# A nanobody against the ant venom allergen Sol i 2/4 domain

The nanobody covers a mostly helical surface, with a short stretch of loop, on an ant venom allergen Sol i 2/4 domain-containing protein from Formicinae. Every structure and binding outcome here is computed rather than measured.

Target sequence: MKNLLLVACLLTISFASDPAKVKKFYDSIDTCVQELHTPGVPKKSPLNIEQYTPDIVLCSLHKHDMIDEQGLIIKEKLFENFDNIISDETKLRQAKEIISMCIEQAYQSPVSNYEKTMAVINCGTRVIDLFEKPQ

Starting nanobody: QVQLQESGGGLVQAGGSLRLSCAGSGRTSSIFIMAWFRQAPGKEREFVSSINWNNGNAVYRDSVKGRFTIARDNAANAVYLQMNSLKPEDTAVYYCAALLYDSSIIYWGQGTQVTVSS

The two are predicted to dock like this:
């Protein structure tokens, strides 16, 4: 009975996404779209996930320092970013489970580190559907 | 829009074997990965094994390598887990999971209990 108001306040603070981090993600995609754009073809939209190619996603991961010196995805950094850009607890848990499954499948394959990273990207890009949208 | 149904769980003595089955129905043509997870009482759900639906690449948790074999039957929309040399530490509820390449949702089965007595 006592401290119920204080507990309610603490519980309501901790689950909002960070709009600056959401914006940073979509800005990185836009930058990567510009860097990889071929003159004479229509420019891809950073808001249309159907247009995200694996090289655009890889470029964005590099800009967030989420690729290590061996060329592999740093799972812990990726999950920390999800904590800031996915506000719904169920969506957050699903995003992490999908990426974990993709990493386990890719990293135990007898292929190069580049191929492992591209396999994770191809497997897990749809988790971007779970991200908060920019305002 | 994939429903998953596990079967084949039960009680077995240490050193014994079980074969788990998982049948999929619904939108099965988009399956990308099928997997087995397990959850022991008081623990978080953990990855056991997965298979790439298209190329058959199989992946295992280190503690089950050489004892467990995952197999697919694409025509039956089914995945199997052959579990040999079972240990008491393998006791858990085993869950089938499916990831579709065009979805951000993991589809889960209801689970099947595996109990390994010493």
């Amino acid at each position: 009975m006592k401290n119920l108001l204080l507990v309610a306040c603490l519980l309501t603070i901790s689950f909002a996404s960070d709009p600056a981090k959401v914006k940073k993600f979509y800005d990185s995609i836009d930058t990567c779209v510009q860097e990889l754009h071929t003159p004479g073809v229509p420019k891809k939209s950073p808001l249309n996930i159907e247009q995200y190619t694996p090289d655009i996603v890889l470029c964005s991961l590099h800009k967030h320092d989420m690729i290590d010196e061996q060329g592999l995805i740093i799972k812990e950094k990726l999950f920390e970013n999800f904590d800031n850009i996915i506000s719904d607890e169920t969506k957050l848990r699903q995003a992490k489970e999908i990426i974990s499954m993709c990493i386990e499948q890719a990293y135990q394959s007898p292929v190069s580190n580049y191929e492992k990273t591209m396999a994770v990207i191809n497997c897990g890009t749809r988790v971007i559907d779970l991200f908060e949208k920019p305002q | 829009q994939v429903q998953l149904q596990e079967s084949g769980g039960g009680l077995v003595q240490a050193g014994g074997s079980l074969r788990l089955s998982c049948a999929g129905s619904g939108r099965t043509s988009s399956i990308f990965i099928m997997a087995w997870f397990r959850q022991a009482p008081g623990k978080e759900r953990e990855f056991v094994s997965s298979i790439n639906w298209n190329n058959g690449n199989a992946v295992y948790r280190d503690s089950v390598k050489g004892r467990f074999t995952i197999a697919r039957d694409n025509a039956a929309n089914a995945v199997y887990l052959q579990m040999n040399s079972l240990k008491p530490e393998d006791t858990a509820v085993y869950y089938c999971a499916a990831l579709l390449y065009d979805s951000s949702i993991i589809y889960w089965g209801q689970g099947t209990q595996v109990t390994v007595s010493s």

Numbering is sequential along each chain, not by an antibody scheme. Edits always name binder residues. Each design is built on and compared with the reference, the best design so far.

## CDR1, CDR2 and the base of CDR3

Binder F32 rests against target C123, and binder N52 grazes target Q105. How do F32W and N52F alter the interaction?

The predicted interaction is greatly diminished, and no reliable pose emerges. Both side chains grow, so crowding is plausible.

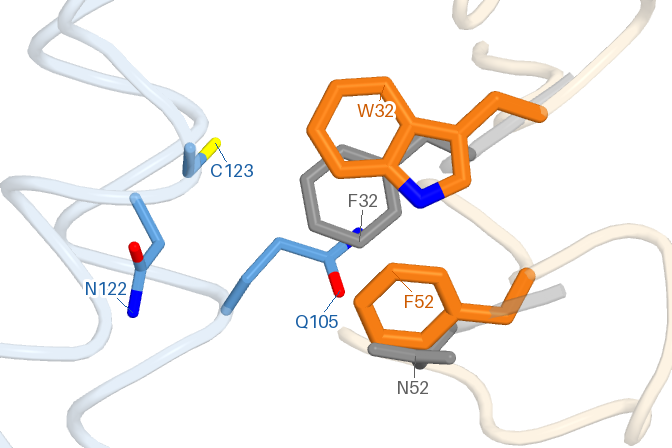
F32W and N52F near target Q105, N122 and C123, with old side chains gray, new ones orange and target residues blue. Here and below, any dashes link polar atoms that lie close in one sampled model; the text counts only contacts that most of the models share.

Binder S50 hydrogen-bonds to target Q105, while binder A97 has no consistent contact. Should S50P and A97N go into affinity maturation?

No; they are predicted to undermine binding severely, leaving the pose uncertain. Proline lacks serine's hydroxyl and restricts the backbone, either of which could matter.

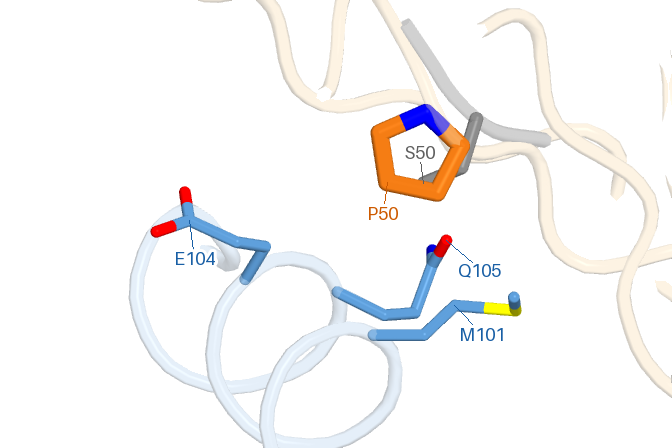
S50P, overlaid on the earlier pose, with target M101, E104 and Q105.

Binder I33 lies against target M101, and binder V59 against target E104, Q105 and Q108. Where does a design with I33H and V59Y land relative to the reference?

Far below it in predicted binding, with no dependable pose. Polar histidine may suit methionine poorly, or tyrosine may be too large.

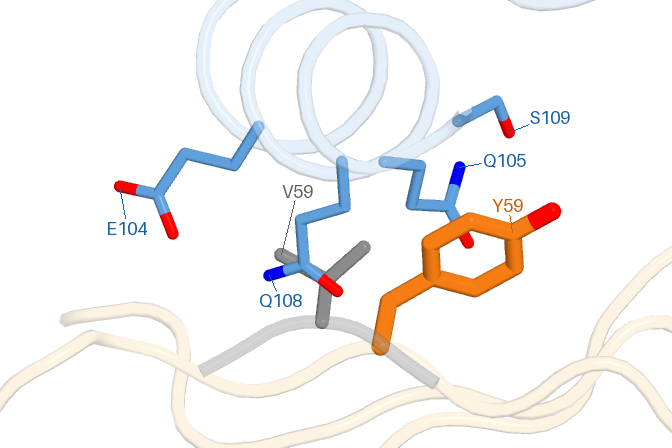
V59Y beside target E104, Q105, Q108 and S109.

## CDR3 with the other loops

Binder S104 contacts target L130, and binder I105 brushes target Q94 and I98. What do S104V and I105T do to the interaction?

They diminish it in the model, and the pose is unsettled. Swapping the polar and nonpolar character of these neighbors may disturb CDR3.

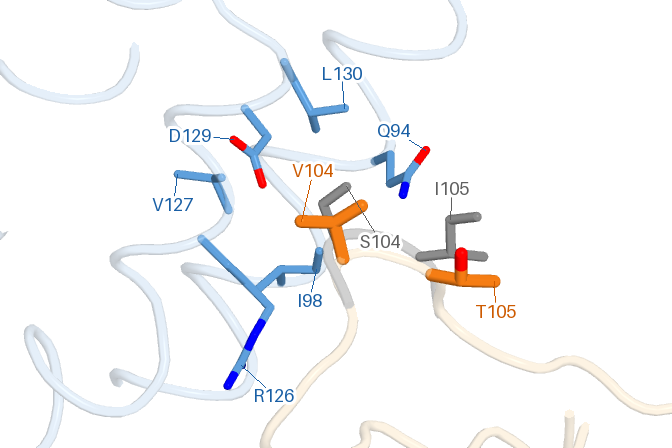
S104V and I105T near target Q94, I98, R126 and L130.

Binder I33 meets target M101, while binder S103 only skims target R126. Are I33L and S103I worth carrying forward?

No; binding is expected to suffer badly, and no trustworthy pose appears. Leucine's different branching or a greasy residue at 103 could be responsible.

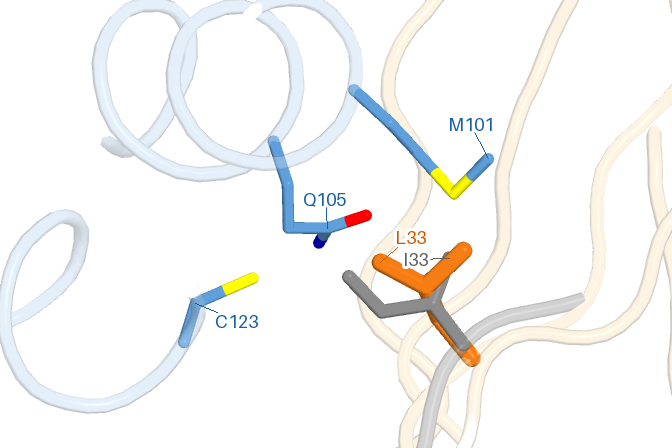
I33L, overlaid on the earlier pose, with target M101, Q105 and C123.

Binder N52 grazes target Q105, and binder I106 sits against target E97, I98 and M101. Where do N52D and I106V place the design?

Far above the reference in predicted binding, so both edits are kept. D52 makes a backbone hydrogen bond to target Q105, and V106 retains target I98 and M101. Binder R45 loses its salt bridge to target E97, and binder V59 leaves target E104. The added bond or a better fit of the smaller valine may outweigh these losses.

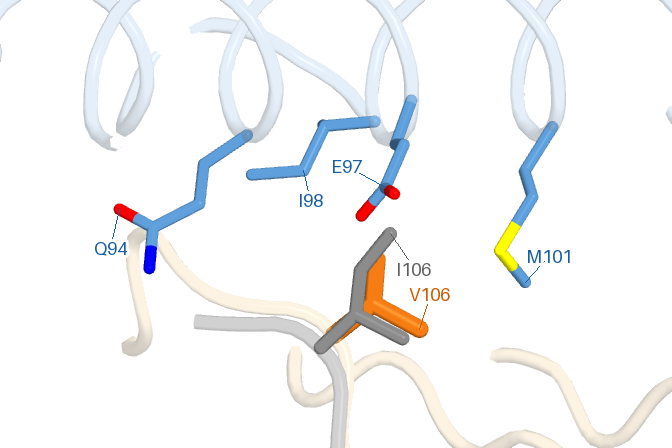
I106V among target Q94, E97, I98 and M101.

Binder S103 now brushes target I98 and R126, and binder S104 rests on target R126 and L130. How do S103D and S104G change the interaction?

The modelled interaction is much weaker. D103 only grazes target R126, and G104 keeps just glancing contacts. Removing the side chain at 104 probably costs packing and may loosen the loop.

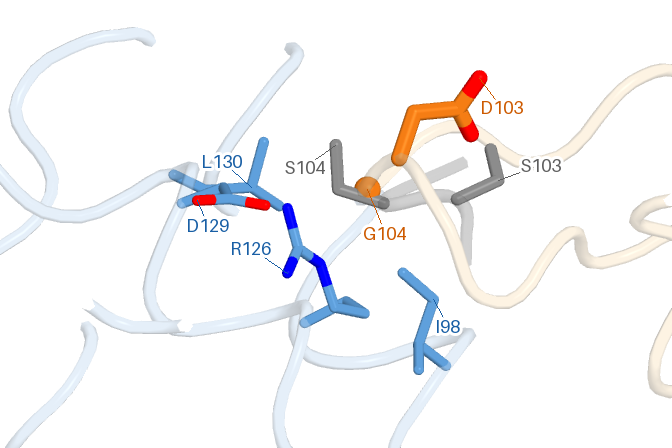
S103D and S104G near target I98, R126, D129 and L130.

## Around CDR2 and the target loop

Binder F32 contacts target C123, while binder N57 hydrogen-bonds to target S109 and, through backbone, to target Q105. Should F32N and N57R go forward?

Yes; they are predicted to boost binding, and this becomes the reference. N32 hardly reaches target C123. R57 keeps the backbone bond, adds a bond to the backbone of target Q105, and lies against target S109. Arginine's reach may explain the gain, though neither edit is tested alone.

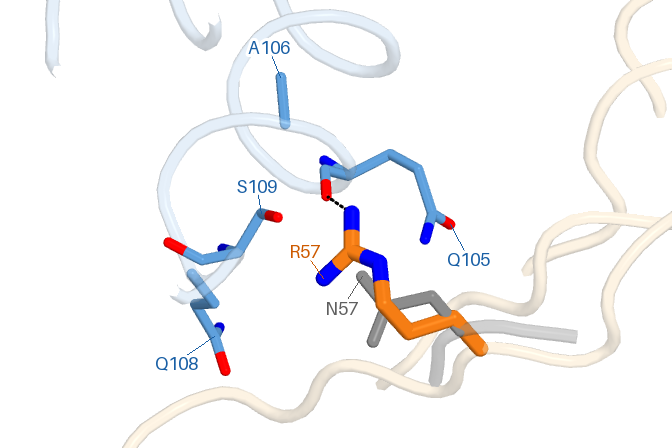
N57R beside target Q105, A106, Q108 and S109.

Binder R57 thus holds target Q105 and S109, while binder S103 skims target I98 and R126. Where does a design with R57D and S103N stand?

Far below the reference in computed binding, without a reliable pose. Short, acidic aspartate cannot donate arginine's side-chain hydrogen bonds, a likely cost.

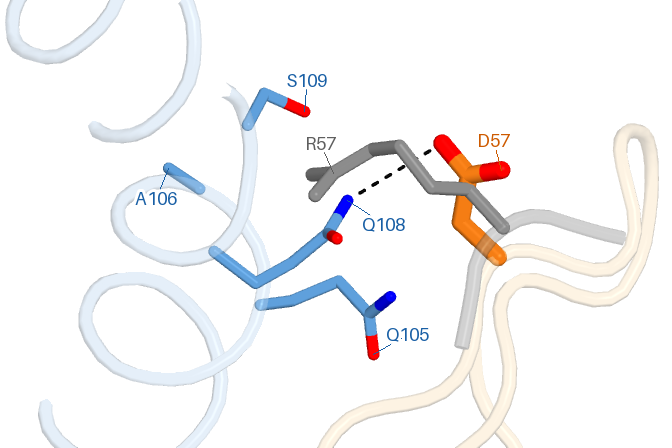
R57D beside target Q105, A106, Q108 and S109.

Binder R57 bonds twice to target Q105, and binder V106 at this stage contacts target E97, I98 and M101. How do R57N and V106P affect the interaction?

It is predicted to weaken. N57 regains its earlier bonds but lacks arginine's extra one, and P106 trades target E97 for Q94. Binder I51 gains a backbone bond to target Q105, while binder I33 leaves target M101. The lost bond and packing may outweigh the gains.

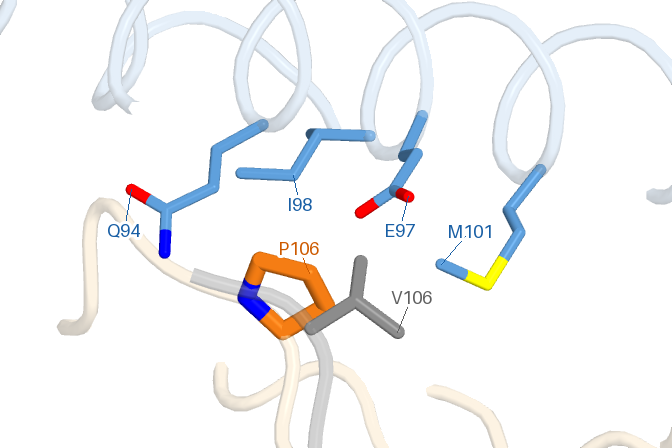
V106P among target Q94, E97, I98 and M101.

## The helical face around target I98 and M101

Binder I33 rests on target M101 and Q105, and binder L99 on target I98. Do I33Y and L99Y belong in affinity maturation?

No; predicted binding falls sharply. Y33 adds target C123 and Y99 adds target M101, with small contact gains in CDR2. However, binder F37 and V106 lose target M101, and binder R57 loses a backbone bond to target Q105. The two rings may displace useful neighbors.

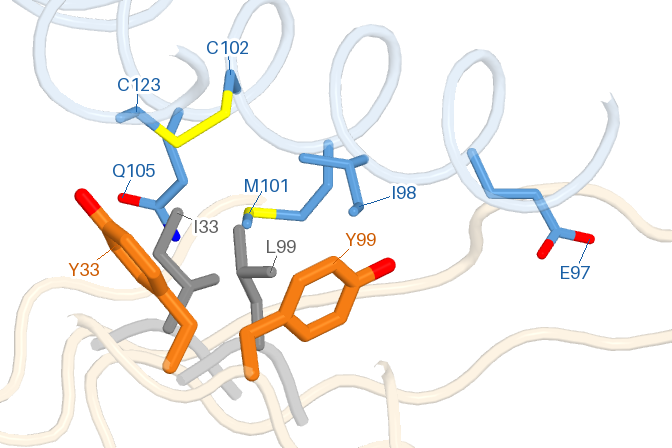
I33Y and L99Y near target I98, M101, Q105 and C123.

Binder D102 and S103 both graze target R126, and S103 also brushes target I98. Where do D102G and S103Q leave the design?

About on par in predicted binding, so the reference stays. Both new residues only skim target R126, suggesting that these side chains contribute little.

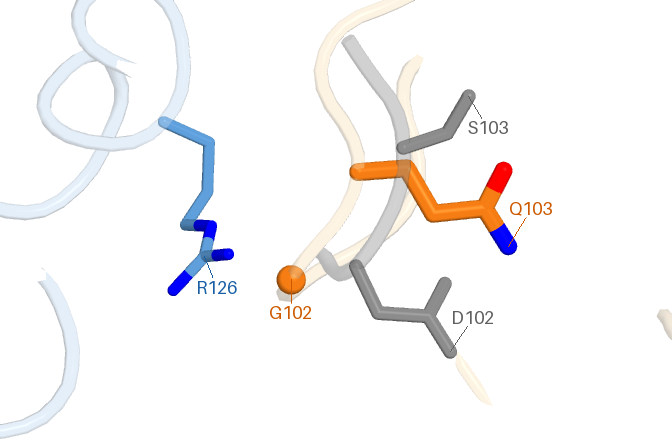
D102G and S103Q beside target R126.

Binder L99 lies on target I98, and binder S103 lightly touches target I98 and R126. How do L99F and S103E alter the interaction?

The predicted interaction is enhanced, and both edits join the reference. F99 spans target E97, I98 and M101, while E103 has no lasting contact. Binder F47 and S50 gain target M101. Binder R57 exchanges packing on target S109 for a hydrogen bond and loses one bond to target Q105, and binder S104 stops packing against target R126. Broader nonpolar packing is a plausible cause, though E103 could contribute indirectly.

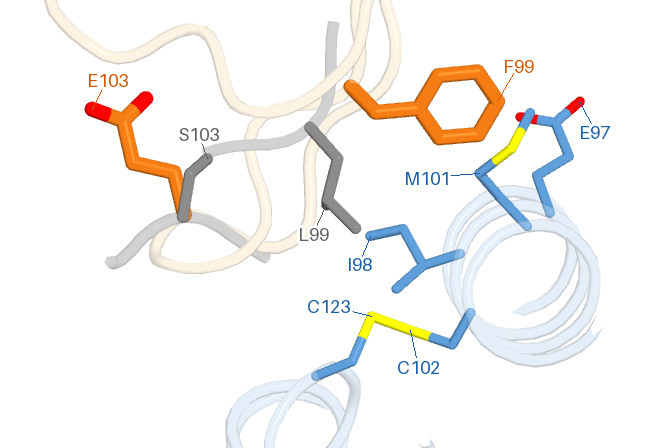
L99F and S103E with target E97, I98, M101, C102 and C123.

## CDR2 and CDR3 across the site

Binder R57 hydrogen-bonds to target S109 and the backbone of target Q105, and binder I105 grazes target Q94 and I98. Should R57N and I105G be adopted?

No; they are expected to undermine binding greatly, and the pose is unresolved. Asparagine's shorter reach or glycine's flexibility may be to blame.

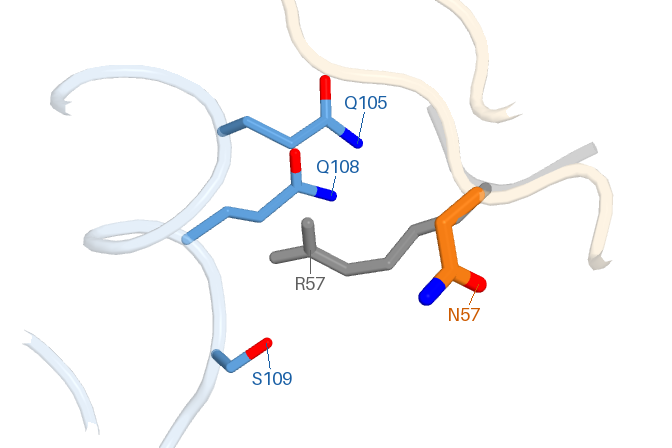
R57N beside target Q105, Q108 and S109.

Binder L100 brushes target I98, while binder S104 bonds to the backbone of target R126 and V127 and contacts target L130. Where does a design with L100F and S104E land?

Far below the reference in predicted binding, with no settled pose. Glutamate probably cannot replace serine's small hydroxyl against the target backbone, and phenylalanine may add crowding.

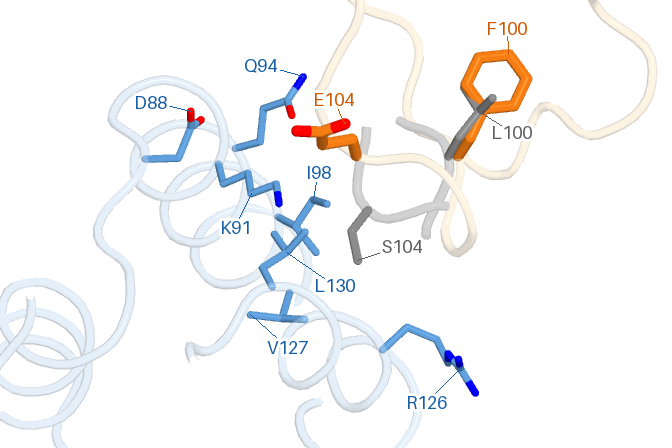
L100F and S104E, overlaid on the earlier pose, near target I98, R126, V127 and L130.

Binder Y101 covers target I98, C102 and C123, and binder I105 skims target Q94 and I98. What do Y101E and I105L do to the interaction?

They greatly diminish it in the model, leaving no dependable pose. A charge in place of a ring likely suits this nonpolar patch poorly.

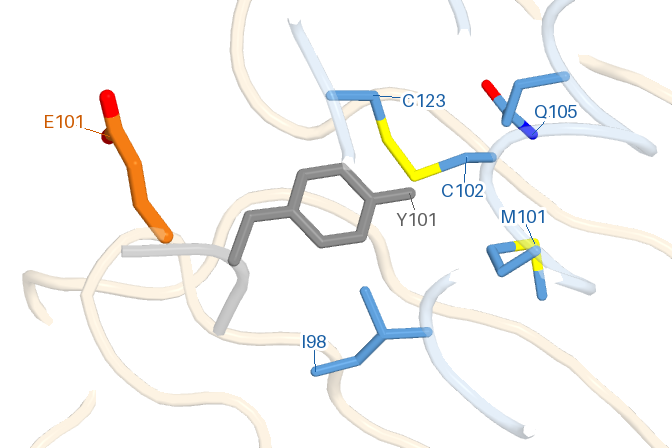
Y101E, overlaid on the earlier pose, near target I98, C102 and C123.

Binder S50 touches target M101 and bonds to target Q105, while binder Y101 covers that same nonpolar patch. Should S50R and Y101F be taken forward?

No; computed binding drops steeply, and the pose is uncertain. Arginine may not fit in serine's space, or tyrosine's hydroxyl may matter in a way the contacts do not show.

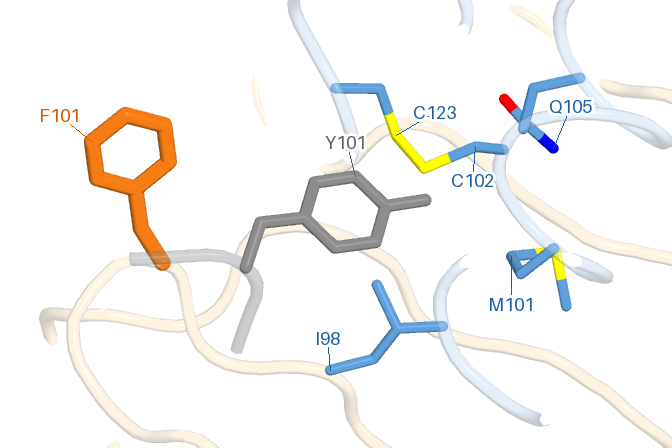
Y101F, overlaid on the earlier pose, near target I98, C102 and C123.

With binder S50 on target M101 and Q105, and binder I105 grazing target Q94 and I98, where do S50T and I105L put the design?

Far below the reference in predicted binding, without a reliable pose. The contacts do not readily explain so large a loss from such mild edits. Position 50 may be tight, or I105 may shape CDR3.

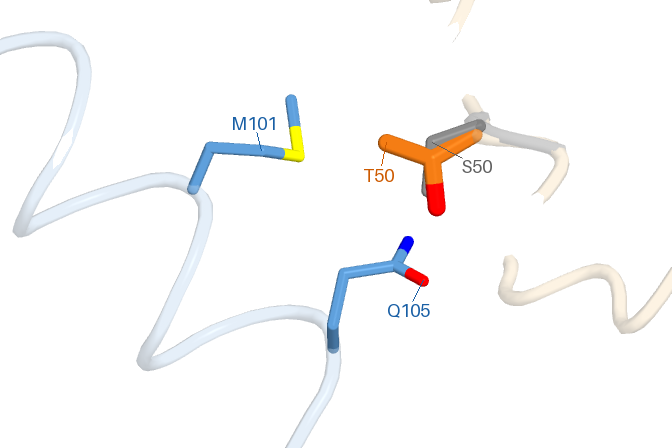
S50T, overlaid on the earlier pose, with target M101 and Q105.

## The whole interface

The best design carries F32N, N52D, N57R, L99F, S103E and I106V. It is predicted to bind far better than the start, with a confidently modelled interface.

Final sequence: QVQLQESGGGLVQAGGSLRLSCAGSGRTSSINIMAWFRQAPGKEREFVSSIDWNNGRAVYRDSVKGRFTIARDNAANAVYLQMNSLKPEDTAVYYCAAFLYDESIVYWGQGTQVTVSS

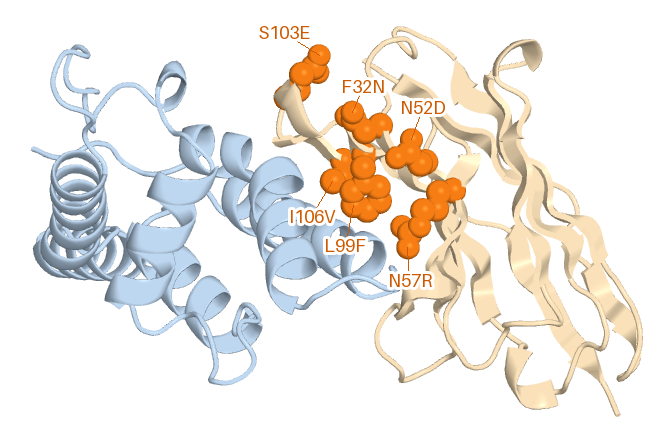
The final complex, with the target pale blue, the binder pale orange and side chains changed from the start as orange spheres.

The predictions favor nonpolar cover for target I98 and M101, supplied by binder I33, F37, F47, F99 and a compact V106, with binder Y101 extending to target C102 and C123. Binder R45 and W108 meet target E97 through a salt bridge and packing, respectively.

Around this core they favor hydrogen bonds: small serines at binder 50 and 104, facing target Q105 and the backbone of target R126 and V127, and a long donor at binder 57, reaching target Q105 and S109. Binder V59 and Y60 hold target Q108, and binder D52 is favored together with V106.

They disfavor designs with tyrosines at both binder 33 and 99, acidic residues at 57, 101 or 104, or any tested replacement of binder I33, S50, S104 or I105. Because the edits come in pairs, these cautions apply most firmly to the combinations tried.